The starting design was a 63-residue minibinder with three helices, all touching its target, a yippee-like protein from Malassezia. The helices lay mainly against the target's strands and nearby loops.

Target sequence: MGWNQRVYLNSAQIYVCKNCKTHLATEANVISKDFSGKLGEAYLMWQVVNSEEDEFEEREMRTGKHVVCDIYCSRCRNYVGWKYCYAFLSSERYKEGKYLLEAARLTRSGYDRDDD

Starting binder sequence: MSELEKEYHRLLKEGRPKEAAEVIRESWIDGARKSGRSLEETVRQFEEFKKRFLAQIARRRAQ

On helix 1, the binder's Glu5, Tyr8 and His9 gathered around the target's Phe88. Helix 2 rested Ile24 and Ser27 on the target's Tyr86. Helix 3 set Phe49 and Phe53 against the target's Phe56, with arginines pairing with the glutamates nearby.

All structures here were predicted, and all effects on binding were computed from them rather than measured. Each variant was built on the current lead, the best design up to that point, and compared with it.

The first variant changed Glu5 to Met and Arg52 to Leu. Glu5 had formed a salt bridge with the target's Lys65, and Arg52 one with its Glu53. The pair was predicted to be strongly deleterious. No reliable complex emerged, perhaps because two charge pairs were removed at once.

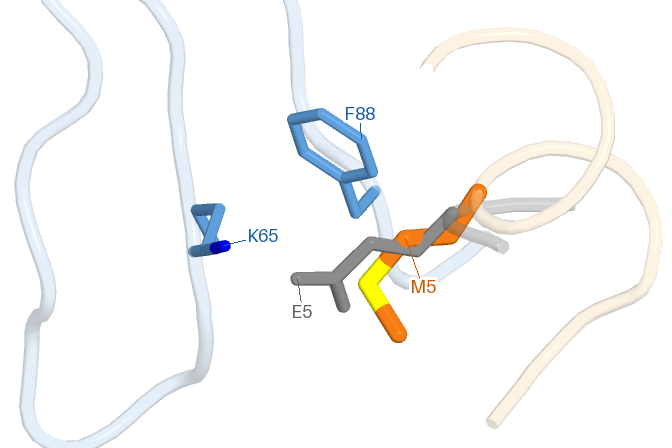
Glu5 to Met beside the target's Lys65 and Phe88, with the old side chain gray, the new one orange and target residues blue. Throughout, dashed lines are the polar contacts of just the one model drawn; the discussion ignores those that don't recur across predictions.

Next came Phe49 to Gly and Phe53 to Tyr. Both rings had packed on the target's Phe56, and Phe49 also on its Cys85. The calculation heavily disfavored this variant and could not place it with confidence. Glycine leaves no side chain for packing and tends to destabilize helices, while tyrosine brings a hydroxyl to a greasy contact, so either could have hurt.

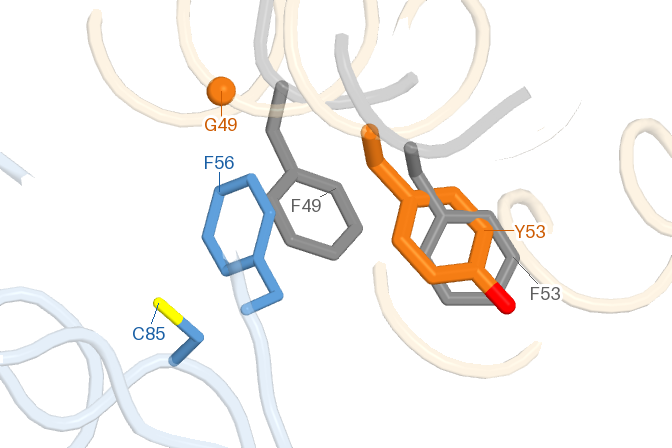
Phe49 to Gly and Phe53 to Tyr, with the target's Phe56 and Cys85.

Glu5 to His was then paired with Ser27 to Tyr. Glu5 lay on the target's Lys65 and Phe88, and Ser27 hydrogen-bonded to its Arg93 and Glu96. By the model, this design was much less likely to bind. Its position was uncertain, but a large ring may not fit where the serine sat.

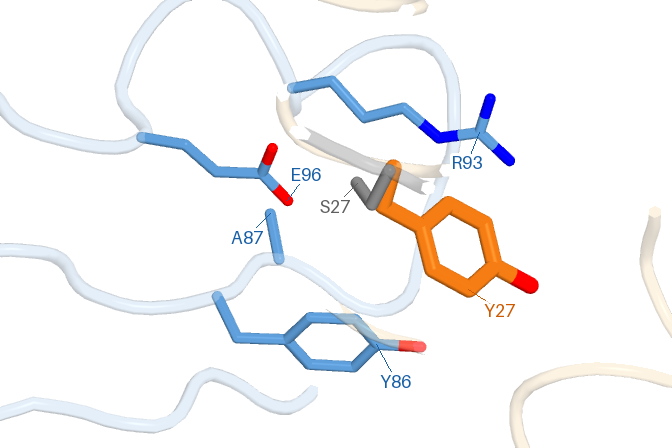
Ser27 to Tyr near the target's Tyr86, Arg93 and Glu96.

Another variant took Leu4 to Val and Glu5 to Lys. Leu4 only grazed the target's Tyr86 and Arg93, while Glu5 paired with its Lys65. The predicted effect was severely deleterious, with no dependable binding mode. Facing one lysine with another plausibly turned attraction into repulsion.

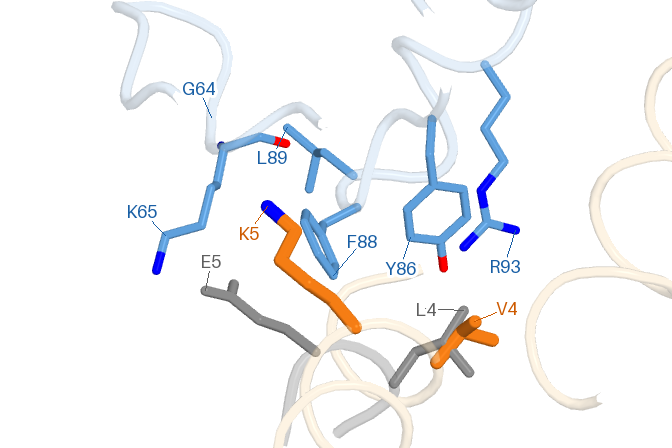
Leu4 to Val and Glu5 to Lys, overlaid on the earlier pose, near the target's Lys65, Tyr86 and Phe88.

Glu5 to Ser, Arg37 to Lys and Phe49 to Met followed. These altered the partner of the target's Lys65, a positive charge near its Lys98, and a ring on its Phe56 and Cys85. The combination was predicted to be neutral and was not kept. Ser5 hydrogen-bonded to the target's Tyr86, Lys37 stayed near Lys98, and Met49 preserved the packing. The binder's Asp30 also gained a salt bridge to the target's Arg93. The Lys65 bridge was thus dispensable here, possibly because new contacts compensated.

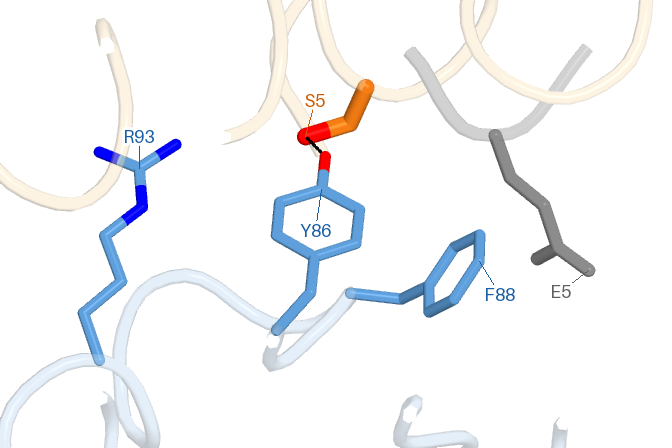
Glu5 to Ser, with the old binder overlaid on the new pose, near the target's Tyr86, Phe88 and Arg93.

Glu5 to Tyr and Phe53 to Ile replaced side chains resting on the target's Phe88 and Phe56, respectively. The calculation strongly disfavored them and found no convincing pose. Bulk at position 5 or the loss of a flat ring at 53 could be responsible.

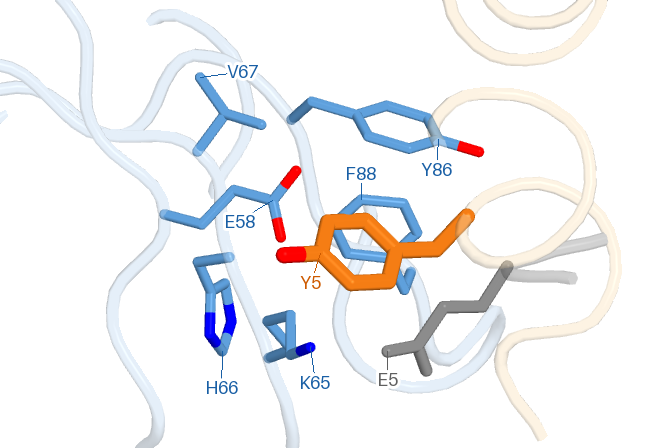
Glu5 to Tyr, overlaid on the earlier pose, near the target's Lys65, Tyr86 and Phe88.

Then came Leu4 to Asn and Ala58 to Glu. Leu4 brushed the target's Tyr86 and Arg93, and Ala58 had no consistent partner. This variant was more likely to bind, by the model, and became the current lead. Asn4 touched the same residues just as lightly and the new glutamate made no lasting contact, so the contacts do not explain the gain.

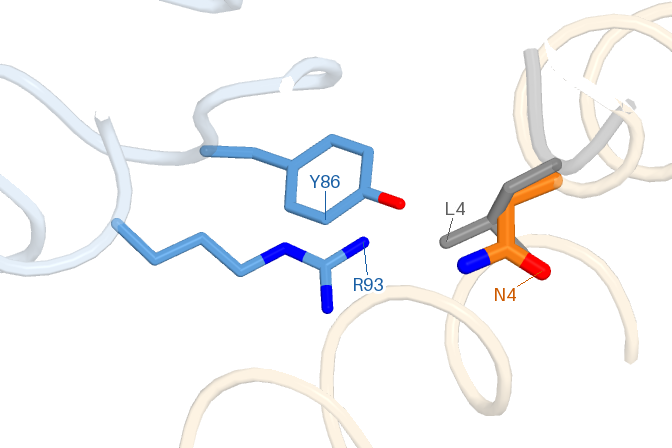
Leu4 to Asn beside the target's Tyr86 and Arg93.

On that background, Tyr8 to Ile and Phe53 to Met replaced the rings lying on the target's Phe88 and Phe56. The result was predicted to be highly deleterious, and the binder could not be placed reliably. Both replacements were hydrophobic, which suggests that shape mattered at one or both sites.

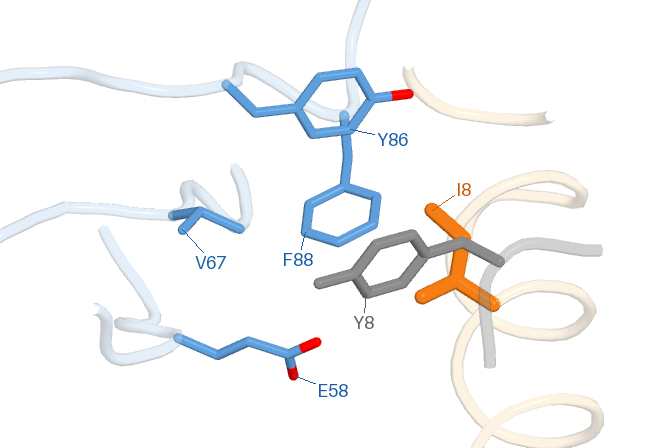
Tyr8 to Ile near the target's Val67, Tyr86 and Phe88.

The next variant combined Glu5 to Gly, Gln56 to Glu and Arg60 to Lys. Glu5 and Arg60 had formed salt bridges with the target's Lys65 and Glu55, and Gln56 had hydrogen-bonded to the backbone of its Phe56. The model judged binding far less likely. Both bridges disappeared, and although the binder's Glu56 kept the hydrogen bond, it put a negative charge beside the target's Glu55. These electrostatic costs probably outweighed a few contacts gained elsewhere.

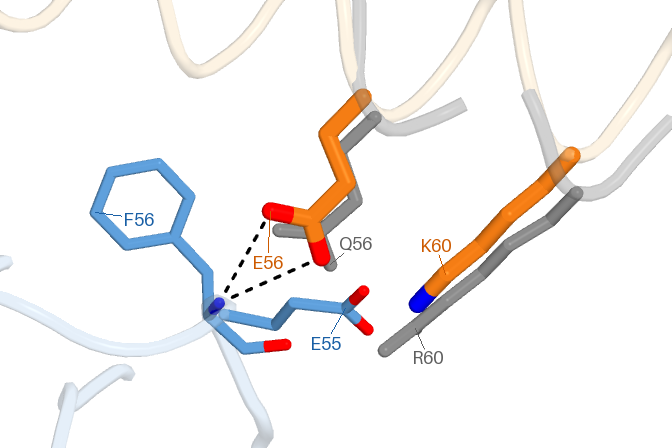
Gln56 to Glu and Arg60 to Lys, with the target's Glu55 and Phe56.

Glu5 to Ile came with Gln56 to Tyr, again altering the partners of the target's Lys65 and its Phe56 backbone. The calculation disfavored this by a wide margin. No trustworthy pose was available, though tyrosine seems unlikely to reproduce the glutamine's hydrogen bond.

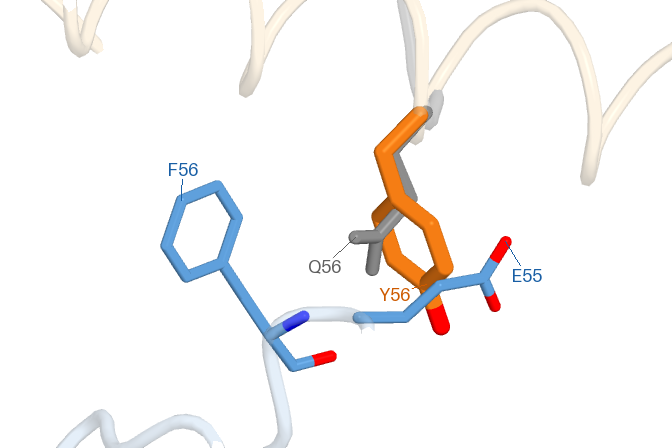
Gln56 to Tyr, overlaid on the earlier pose, with the target's Glu55 and Phe56.

On helix 2, Val23 to Met, Ser27 to Asp and Trp28 to Met were made together. Val23 skimmed the target's Tyr86, Ser27 bonded to its Arg93 and Glu96, and Trp28 to its Cys85 backbone. The trio was predicted to be beneficial and joined the current lead. Asp27 formed a salt bridge with Arg93 and a hydrogen bond to Tyr86, Met28 packed on Tyr86, and Met23 remained peripheral. The new charge pair may have helped, but its share cannot be separated.

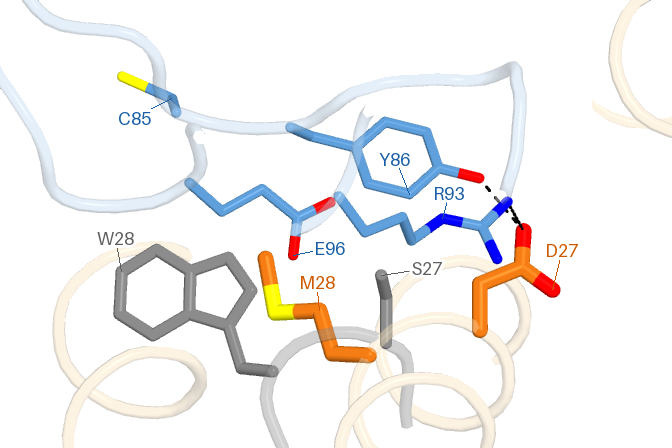
Ser27 to Asp and Trp28 to Met among the target's Cys85, Tyr86, Arg93 and Glu96.

Met23 to Val and Asp27 to Ser were then combined with Gln45 to Arg. Met23 and Gln45 lightly touched the target's Tyr86 and Glu96, while Asp27 paired with its Arg93. By the model, binding became much less likely. Ser27 hydrogen-bonded to Tyr86 and Arg93, and Arg45 formed a salt bridge with Glu96. However, the Asp27 bridge was gone and the binder's Phe49 left the target's Cys85, losses that may have mattered more.

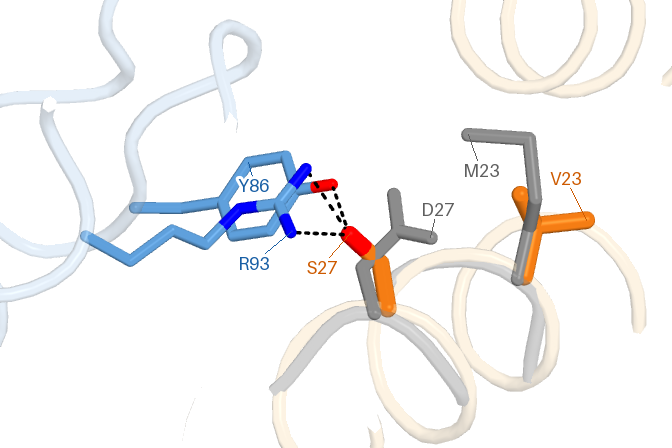
Asp27 to Ser and Met23 to Val, with the target's Tyr86 and Arg93.

Glu5 to Tyr, Arg37 to Lys and Gln56 to Pro came next. Glu5 paired with the target's Lys65, Arg37 grazed its Arg93 and Tyr94, and Gln56 lay along its Glu55 and Phe56. The prediction was strongly deleterious, with no settled pose. Proline probably disrupted helix 3, though Tyr5 had also appeared in an earlier disfavored variant.

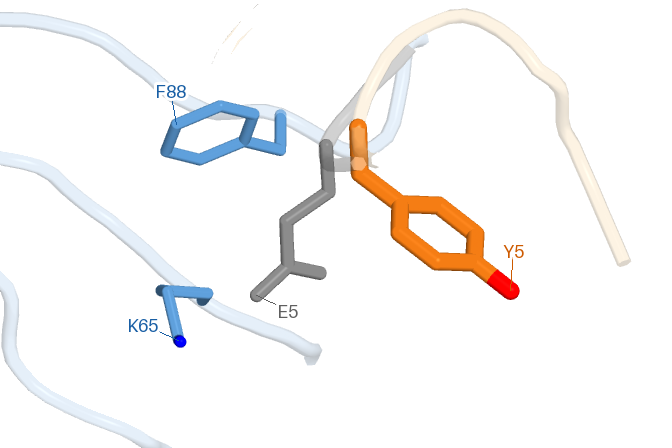
Glu5 to Tyr, overlaid on the earlier pose, with the target's Lys65 and Phe88.

Arg52 to Ser, Gln56 to Asn and Arg60 to Gln shortened three side chains that reached the target's stretch from Glu53 to Phe56. The calculation sharply disfavored the set and gave no credible complex. Removing two positive charges opposite an acidic patch is a likely reason.

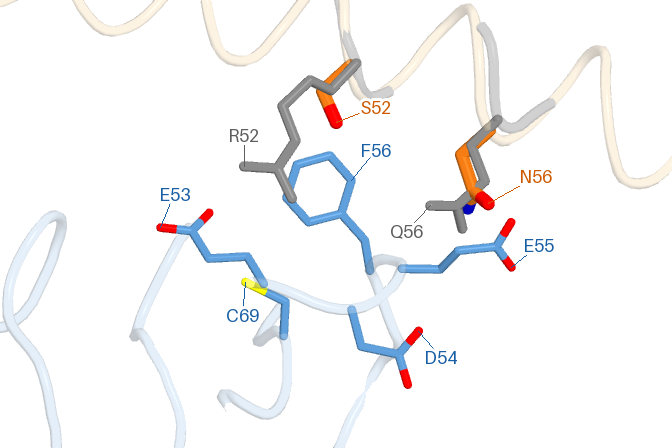
Arg52 to Ser and Gln56 to Asn, overlaid on the earlier pose, along the target's Glu53 to Phe56.

Another variant made Asp27 to Ser, Met28 to Trp and Gln45 to Arg. Asp27 had paired with the target's Arg93, Met28 had packed on its Tyr86, and Gln45 had skimmed its Glu96. This combination was favored by the calculation and became the current lead. Trp28 bonded to the Cys85 backbone and packed on Cys85, Glu96 and Gly97. Arg45 bonded to the backbones of the target's Trp46 and Gly97, while Ser27 bonded to Arg93 and Glu96, and the binder's Asp30 took up the salt bridge with Arg93. Ser27 and Arg45 had fared badly alongside Val23 and Met28, so their effect apparently depended on having Met23, Trp28 or both.

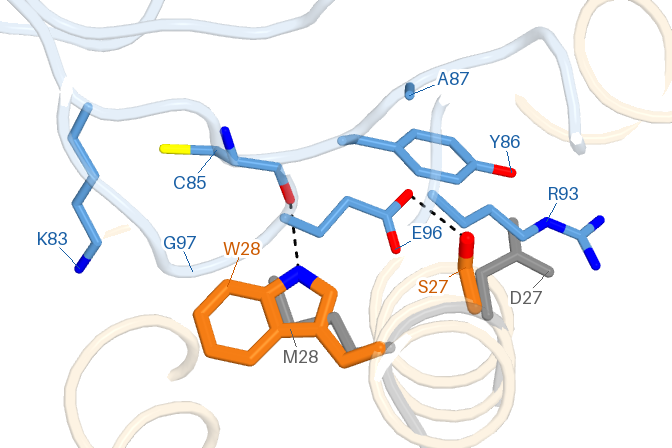
Asp27 to Ser and Met28 to Trp, with the old binder overlaid on the new pose, near the target's Cys85, Tyr86, Arg93 and Glu96.

Met23 to Trp, Ser35 to Lys and Arg37 to Tyr followed. The first two residues had only fleeting contacts, with the target's Tyr86 and with its Tyr94 and Lys98, while Arg37 packed on its Ile31 and Trp46. The predicted effect was neutral, and the lead stood. Trp23 hydrogen-bonded to Tyr86, Lys35 packed on Tyr94, and Tyr37 lay on Trp46 and Lys98. These edge positions seem tolerant, with extra contacts bringing little.

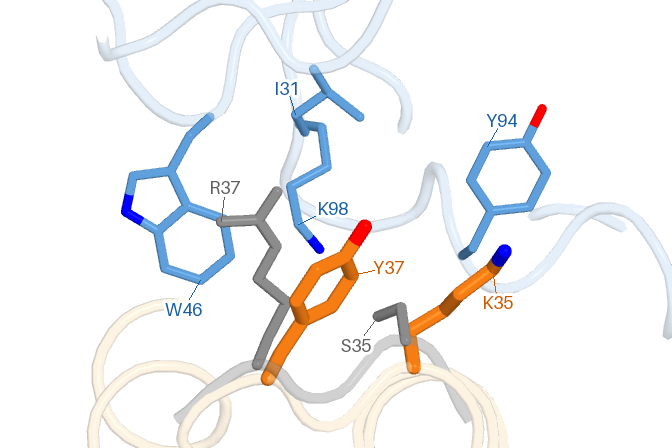
Arg37 to Tyr and Ser35 to Lys, with the target's Ile31, Trp46, Tyr94 and Lys98.

Asn4 to Asp and Phe49 to Val changed a residue loosely touching the target's Arg93 and one packed on its Phe56 and Cys85. By the model, this variant was about as likely to bind as the lead, and it was set aside. Asp4 gained a salt bridge with Arg93, while Val49 kept Phe56 but lost Cys85, which the binder's Ile24 now touched. Gains and losses may have cancelled.

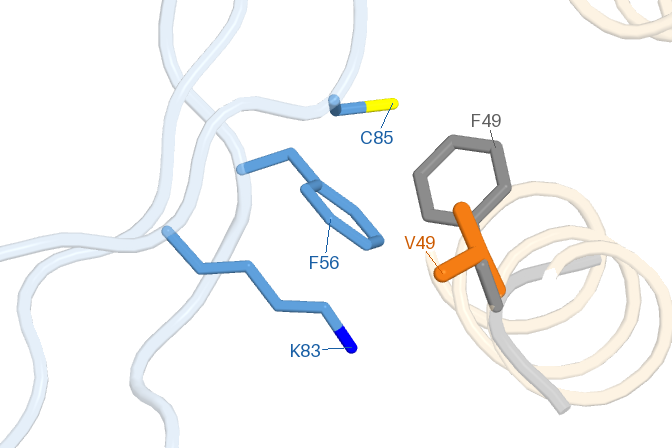
Phe49 to Val near the target's Phe56, Lys83 and Cys85.

Glu5 to Asp, Phe53 to Leu and Arg60 to His altered the partners of the target's Lys65, Phe56 and Glu55. They were predicted to be deleterious and were dropped. Asp5 kept its salt bridge and Leu53 still packed, but His60 offered only a hydrogen bond. The binder's Tyr8 also lost the target's Tyr86, and Trp28 lost contacts with its Glu96 and Gly97, suggesting that the fit had shifted.

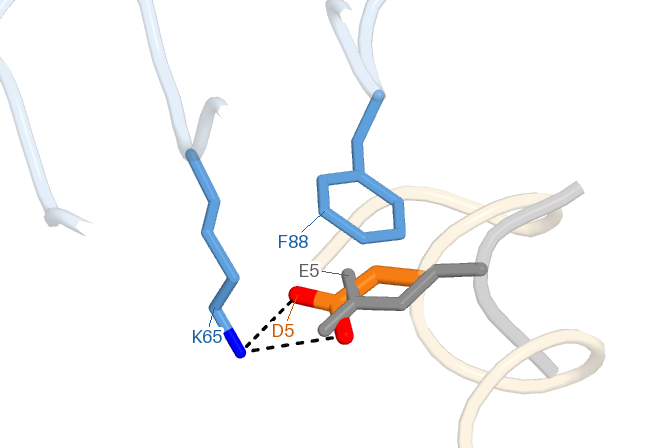
Glu5 to Asp with the target's Lys65 and Phe88.

The best design overall came from the variant combining Asp27 to Ser, Met28 to Trp and Gln45 to Arg. It was predicted to be far more likely to bind than the start, with a confidently modelled interface. Because positions 27 and 28 had reverted, its net substitutions were Leu4 to Asn, Val23 to Met, Gln45 to Arg and Ala58 to Glu.

Final binder sequence: MSENEKEYHRLLKEGRPKEAAEMIRESWIDGARKSGRSLEETVRRFEEFKKRFLAQIERRRAQ

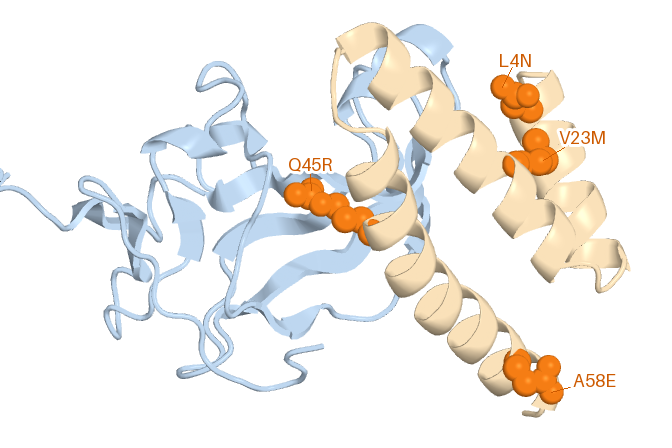
The final complex, with the target pale blue, the binder pale orange and side chains that differ from the start as orange spheres.

Since substitutions always came in groups, the lessons for single positions are inferences. The predictions favor covering the target's exposed rings, with Tyr8 and Ile24 on its Tyr86 and Phe88 patch, and Phe53 plus a hydrophobic residue at 49 on its Phe56. Methionine and valine were both tolerated at 49, whereas every variant replacing Phe53 lost ground. In the middle, they favor a small polar residue at 27 and an acid nearby for the target's Arg93, with Trp28 and Arg45 together reaching the target's backbone.

Along the target's acidic Glu53 to Glu55 stretch, the predictions favor arginines at 52, 59 and 60, with Gln56 bonding to the backbone just beyond. Glutamate at 5 suits the target's Lys65, although serine passed in one combination. They argue against bulky or positive residues at 5, a ring at 27, glycine or proline in the contacting helices, and removing positive charge from helix 3.